Client: The target is a tail fiber assembly protein from Enterobacteriaceae.

Target sequence: MNQYKYSASRNLRYLITLLPEYSNQGALPVDMIDISDEMAKEFFDDKPPEKKIRIPGANDLPCWGNAPTSTTDSLVAQADAQRKILRARAESEISWRQGAVDEGIAKIEEVSLLSIWIKYRTLLMRVDTSLAPNIDWPEVPV

Starting minibinder: MRVYVDAQWIGLDLIYIVFVVDDDGKLYEVEFKEEEDFKEFLSKLTSDPEEYYPGGAMEFEAKDVDIKELLLQ

All structures and binding outcomes here are computed, not measured.

Should the binder with E69P and L71K be considered a gain-of-binding variant?

Consultant: No, predicted binding is neutral. Both positions lie in the binder's second helix and make no lasting contact with the target, before or after. The starting design remains the parent sequence.

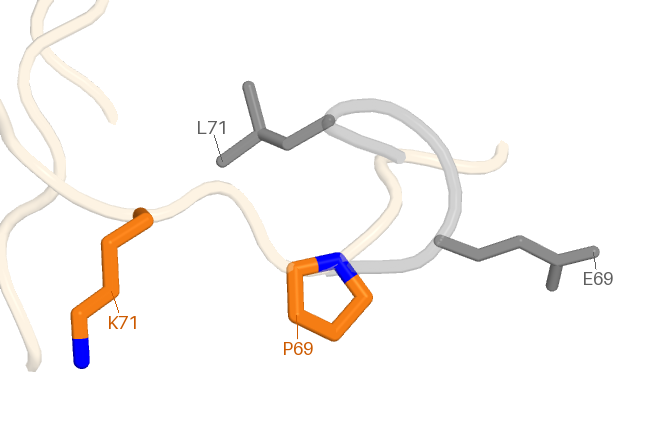
E69P and L71K, with the old binder overlaid on the new pose, old side chains in gray, new ones in orange and no target residue (blue in these close-ups) near enough to draw. Each close-up shows one of several predicted models, with close polar atoms joined by dashes; only those that persist from model to model count as bonds in the text.

Client: What is the expected binding outcome of I10Y?

Consultant: Probably unchanged binding. In the binder's first strand, I10 only grazes target R54, while tyrosine rests against target L12. The new contact brings no evident benefit, so I10 stays.

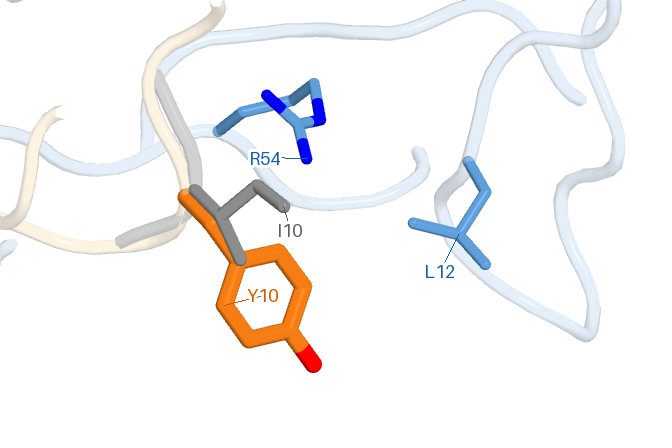
I10Y with target L12 and R54.

Client: Would K26I hurt the binder's grip on the target?

Consultant: No, predicted binding holds steady. Lysine and isoleucine at this third-strand position both merely brush target Q25, so the charge seems to matter little. The parent sequence is unchanged.

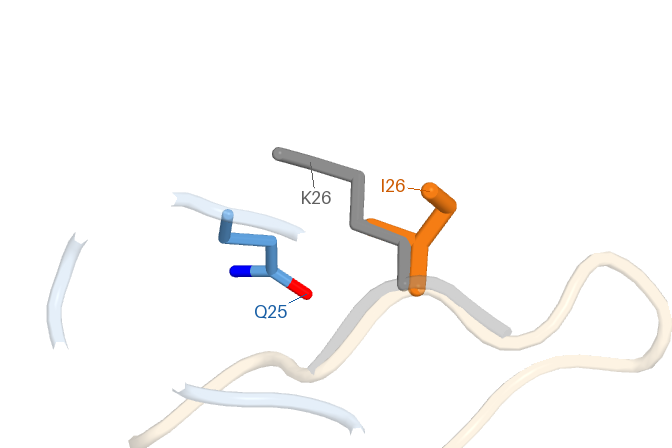
K26I with target Q25.

Client: With L27W, does the binder become less sticky toward the target?

Consultant: Yes, it is predicted to be less sticky. Binder L27, also in the third strand, nestles against target L18, E21 and Y22, and its backbone hydrogen-bonds to Q25. Tryptophan lies against E21, Y22 and Q25 but gives up L18 and that bond.

Binder Y4 also loses target T17, binder F19 loses target L15, and binder E29 loses its hydrogen bond to target Y22. The bulky ring may unsettle the surrounding fit, and L27 stays.

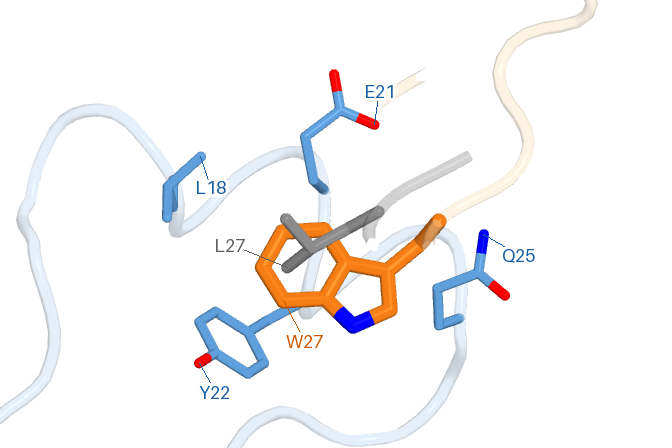
L27W with target L18, E21, Y22 and Q25.

Client: Does K26R count as a gain-of-binding variant?

Consultant: No, it is neutral in the predictions. Arginine keeps the positive charge and, like lysine and isoleucine, only skims target Q25. K26 stays.

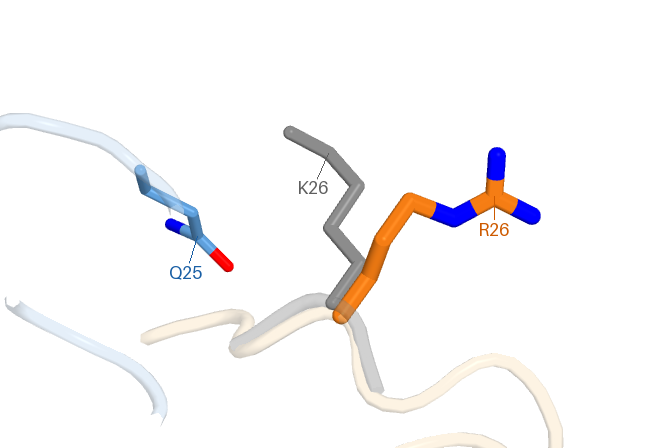
K26R with target Q25.

Client: What outcome is expected from L12F together with L27F?

Consultant: Binding is probably unchanged. In a binder loop, F12 covers target I53 and A67 as leucine does. F27 preserves leucine's contacts and backbone hydrogen bond, and also leans on target Q25.

Binder D6 gains contact with target Y4, but binder R2 loses its salt bridge to target E21, and binder E29 no longer sits snugly against target Y22. These changes may offset one another. Neither substitution is kept.

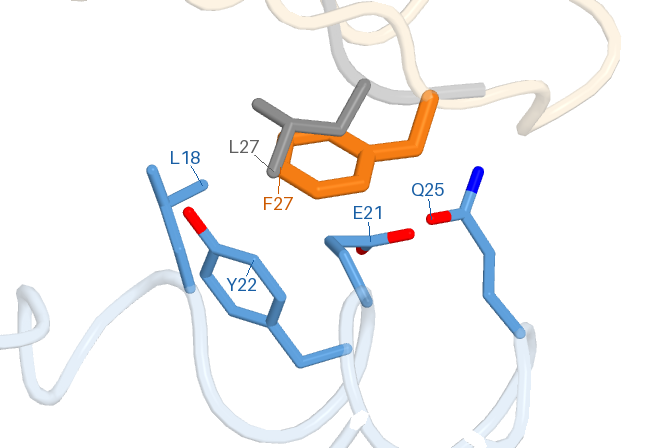
L27F with target L18, E21, Y22 and Q25.

Client: Would L12F with L27H loosen the binder's grip?

Consultant: Yes, predicted binding weakens greatly. F12 still meets target I53 and A67 and adds K51, but H27 leaves leucine's site for target A27 and L28. Binder Y4 and F19 lose target T17 and L15, respectively. A new hydrogen bond from binder Q8 to the backbone of target R13 does not make up for this, nor does binder D6 moving away from the like-charged target D45.

The previous design also has L12F, so the difference points to histidine, perhaps too polar for the surface around target L18 and Y22. Both leucines stay.

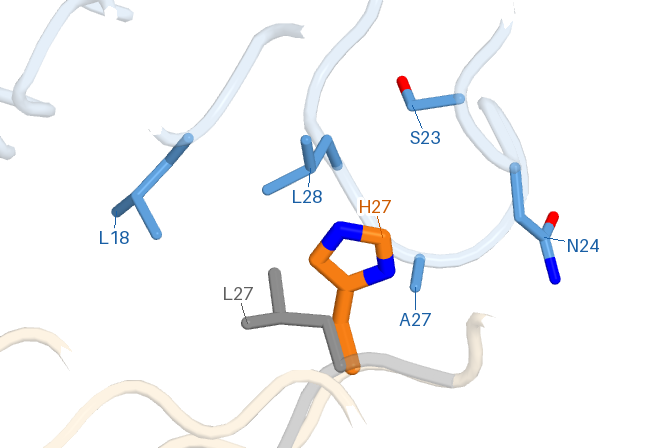
L27H with target L18, S23, N24, A27 and L28, with the old binder overlaid on the new pose.

Client: Does M58Q make the binder less sticky?

Consultant: No, it is predicted to become stickier. Neither methionine nor glutamine at this fourth-strand position holds a contact with the target, so contacts do not explain the gain. A polar side chain might suit the binder's own surface better here. M58Q joins the parent sequence.

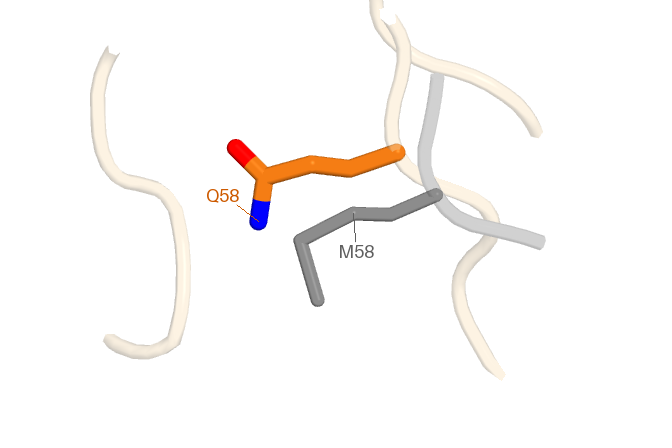
M58Q, with no target residue near enough to draw.

Client: Should L27Y be considered a gain-of-binding variant?

Consultant: No, it shows a large predicted loss. Tyrosine lies against target L18, E21, Y22 and Q25 and hydrogen-bonds to Y22, but the backbone bond to Q25 disappears. Binder E29 loses both its hydrogen bond and its close fit with target Y22, and binder Y4 loses target T17.

Phenylalanine is tolerated alongside L12F, so the added hydroxyl may be the trouble, possibly competing with E29. L27 stays.

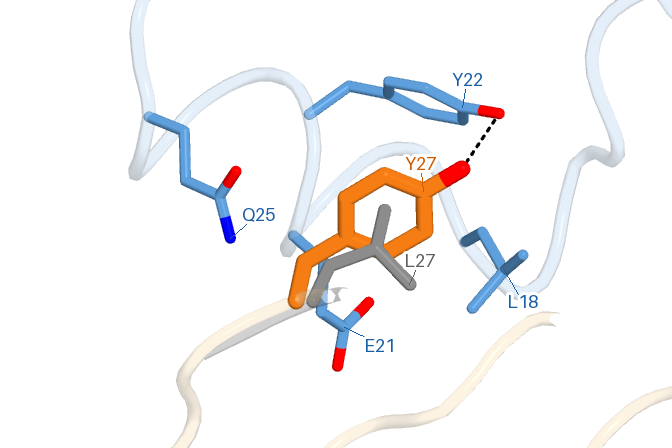
L27Y with target L18, E21, Y22 and Q25, with the old binder overlaid on the new pose.

Client: What is the expected outcome of L27W with G56Q?

Consultant: Probably much diminished binding. W27 reaches target L18 this time, along with E21, Y22 and Q25, but again lacks the backbone bond. In a binder loop, G56 lightly meets target Y4, R13 and D45, whereas glutamine grazes only Y4.

The binder's first strand gains contacts with target L12 and R13, yet binder Y4 loses target T17 and binder E29 loses its bond to target Y22. Those losses echo L27W alone, though the share due to G56Q is uncertain. Neither is kept.

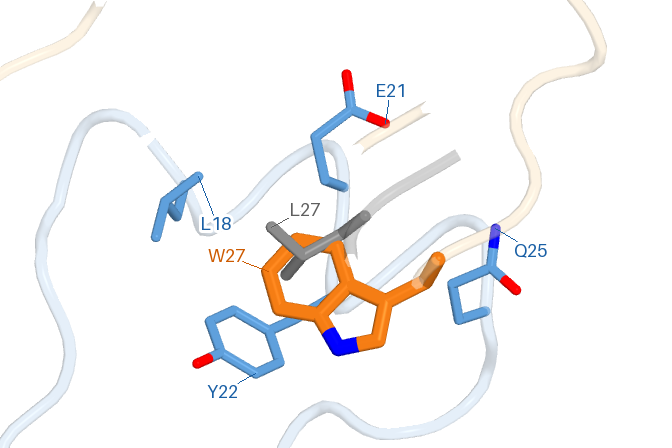
L27W with target L18, E21, Y22 and Q25.

Client: Would Q8K with L27W hurt the binder's grip?

Consultant: Yes, it is predicted to weaken binding greatly. In the parent sequence, first-strand Q8 rests on target F44 and L27 sits by target L18 and Y22. The variant cannot be placed reliably on the target, so its contacts are unknown and the effect of Q8K cannot be separated out. Both are dropped.

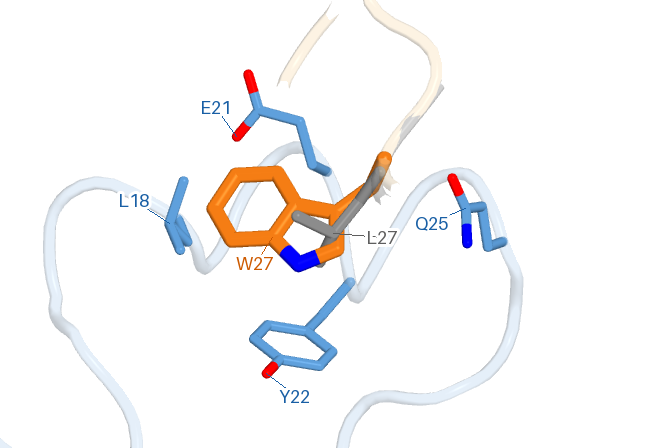
L27W with target L18, E21, Y22 and Q25, with the variant overlaid on the earlier design's pose.

Client: With G55R and A57V, does the binder become less sticky?

Consultant: Yes, less sticky in the predictions. In the loop before the binder's fourth strand, G55 brushes target D45, while arginine brushes D46 without forming a salt bridge. A57 touches target L15 and hydrogen-bonds through its backbone to target Y4. Valine contacts both but loses the bond.

The loop may need small residues to sit close, though either substitution could be responsible. Neither is kept.

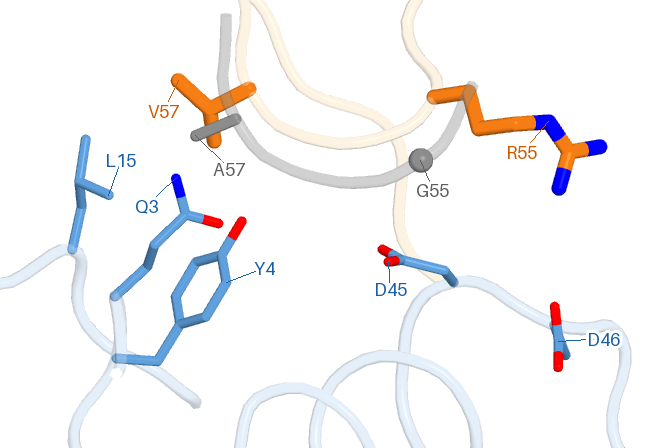
A57V and G55R with target Q3, Y4, L15, D45 and D46.

Client: Is G56R with A57S a gain-of-binding variant?

Consultant: No, it is predicted to lose binding. Arginine trades glycine's light contacts with target Y4, R13 and D45 for a glancing one with Q3. Serine still touches target L15, and a side-chain hydrogen bond to target Y4 replaces the backbone one. The loop may again be displaced, but neither substitution is isolated. The parent sequence stands.

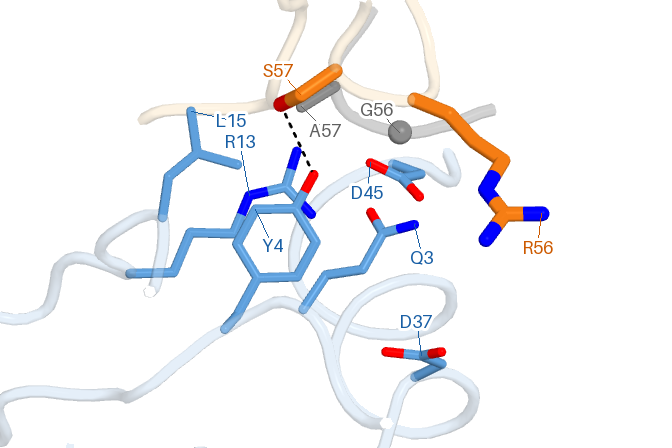
A57S and G56R with target Q3, Y4, R13, L15, D37 and D45.

Client: What is the expected binding outcome of A57D?

Consultant: Probably diminished binding. Aspartate loses both the contact with target L15 and the backbone bond to target Y4, and only skims target Q3 and T17. Binder Q8 gains contact with target R13, evidently too little to compensate. A charged group likely suits the nonpolar L15 poorly, so A57 stays.

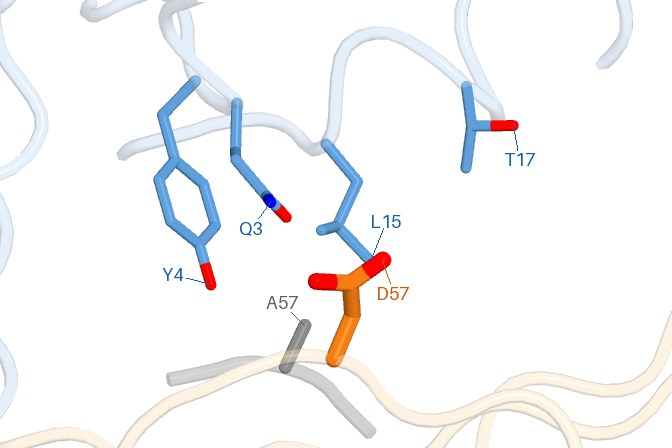
A57D with target Q3, Y4, L15 and T17.

Client: Would K33E with S47K hurt the binder's grip?

Consultant: No, they are predicted to improve it. Both sit in binder loops without sustained target contact, before or after, so the interface offers no explanation. Redistributed surface charge might help, but neither can be credited alone. Both join M58Q in the parent sequence.

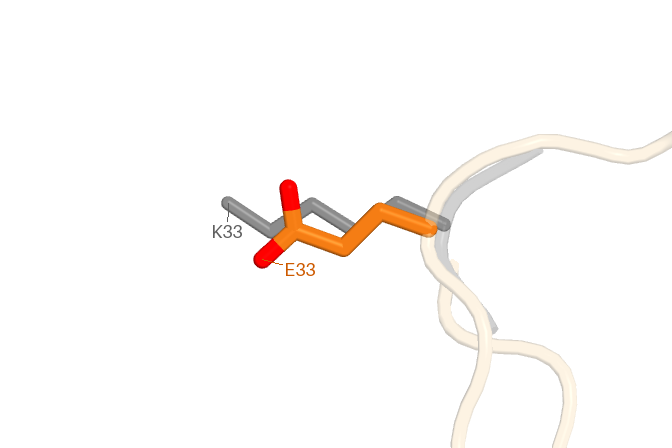
K33E, with no target residue near enough to draw.

Client: Does L27T make the binder less sticky?

Consultant: Yes, far less sticky in the predictions. Threonine retains target E21 but loses L18, Y22 and the backbone bond to Q25. Binder D6 loses its contact and hydrogen bond with target Y4, and binder E29 loses its bond to target Y22. Threonine is probably too short and polar to stand in for leucine, which stays.

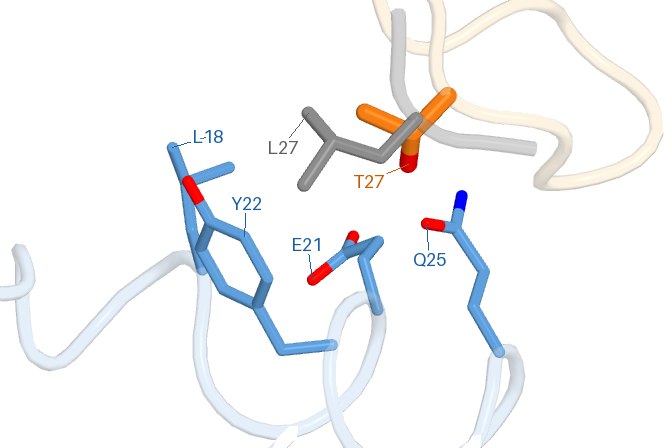
L27T with target L18, E21, Y22 and Q25.

Client: Which design is best overall?

Consultant: The one carrying K33E, S47K and M58Q. It is predicted to bind far better than the start, with a confidently modelled interface, although none of these residues steadily touches the target.

Its sequence is: MRVYVDAQWIGLDLIYIVFVVDDDGKLYEVEFEEEEDFKEFLSKLTKDPEEYYPGGAQEFEAKDVDIKELLLQ

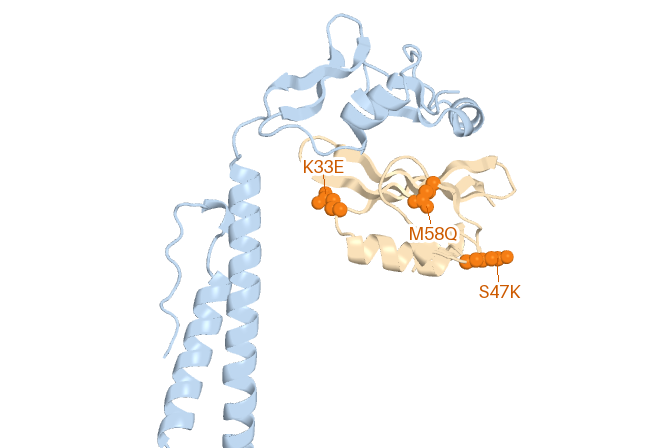
The final complex, with the target in pale blue, the binder in pale orange and side chains that differ from the start as orange spheres.

Client: What does this target want from a binder?

Consultant: The predictions favor nonpolar cover for the target helix bearing L18, E21 and Y22, supplied by binder Y4, F19, V21 and L27. Position 27 does best with leucine, or phenylalanine alongside L12F, both of which preserve the backbone bond to target Q25. Around this patch, binder E29 hydrogen-bonds to target Y22 and binder R2 pairs with target E21.

Binder W9 lies along target D46, K47 and P48, with hydrogen bonds to target F44, D45 and R54, while binder D6 pairs with target R13. Neither is varied here, so their importance is inferred from contacts. Binder Q8 rests on target F44, and a nonpolar side chain at binder position 12 covers target I53 and A67.

The predictions also favor a compact binder loop at G55, G56 and A57, whose backbone bonds to target D45 and Y4 while alanine meets target L15. Away from the interface, they favor Q58 and the pair E33 and K47. They argue against larger or charged residues in that compact loop, and against tryptophan, tyrosine, histidine or threonine at binder position 27.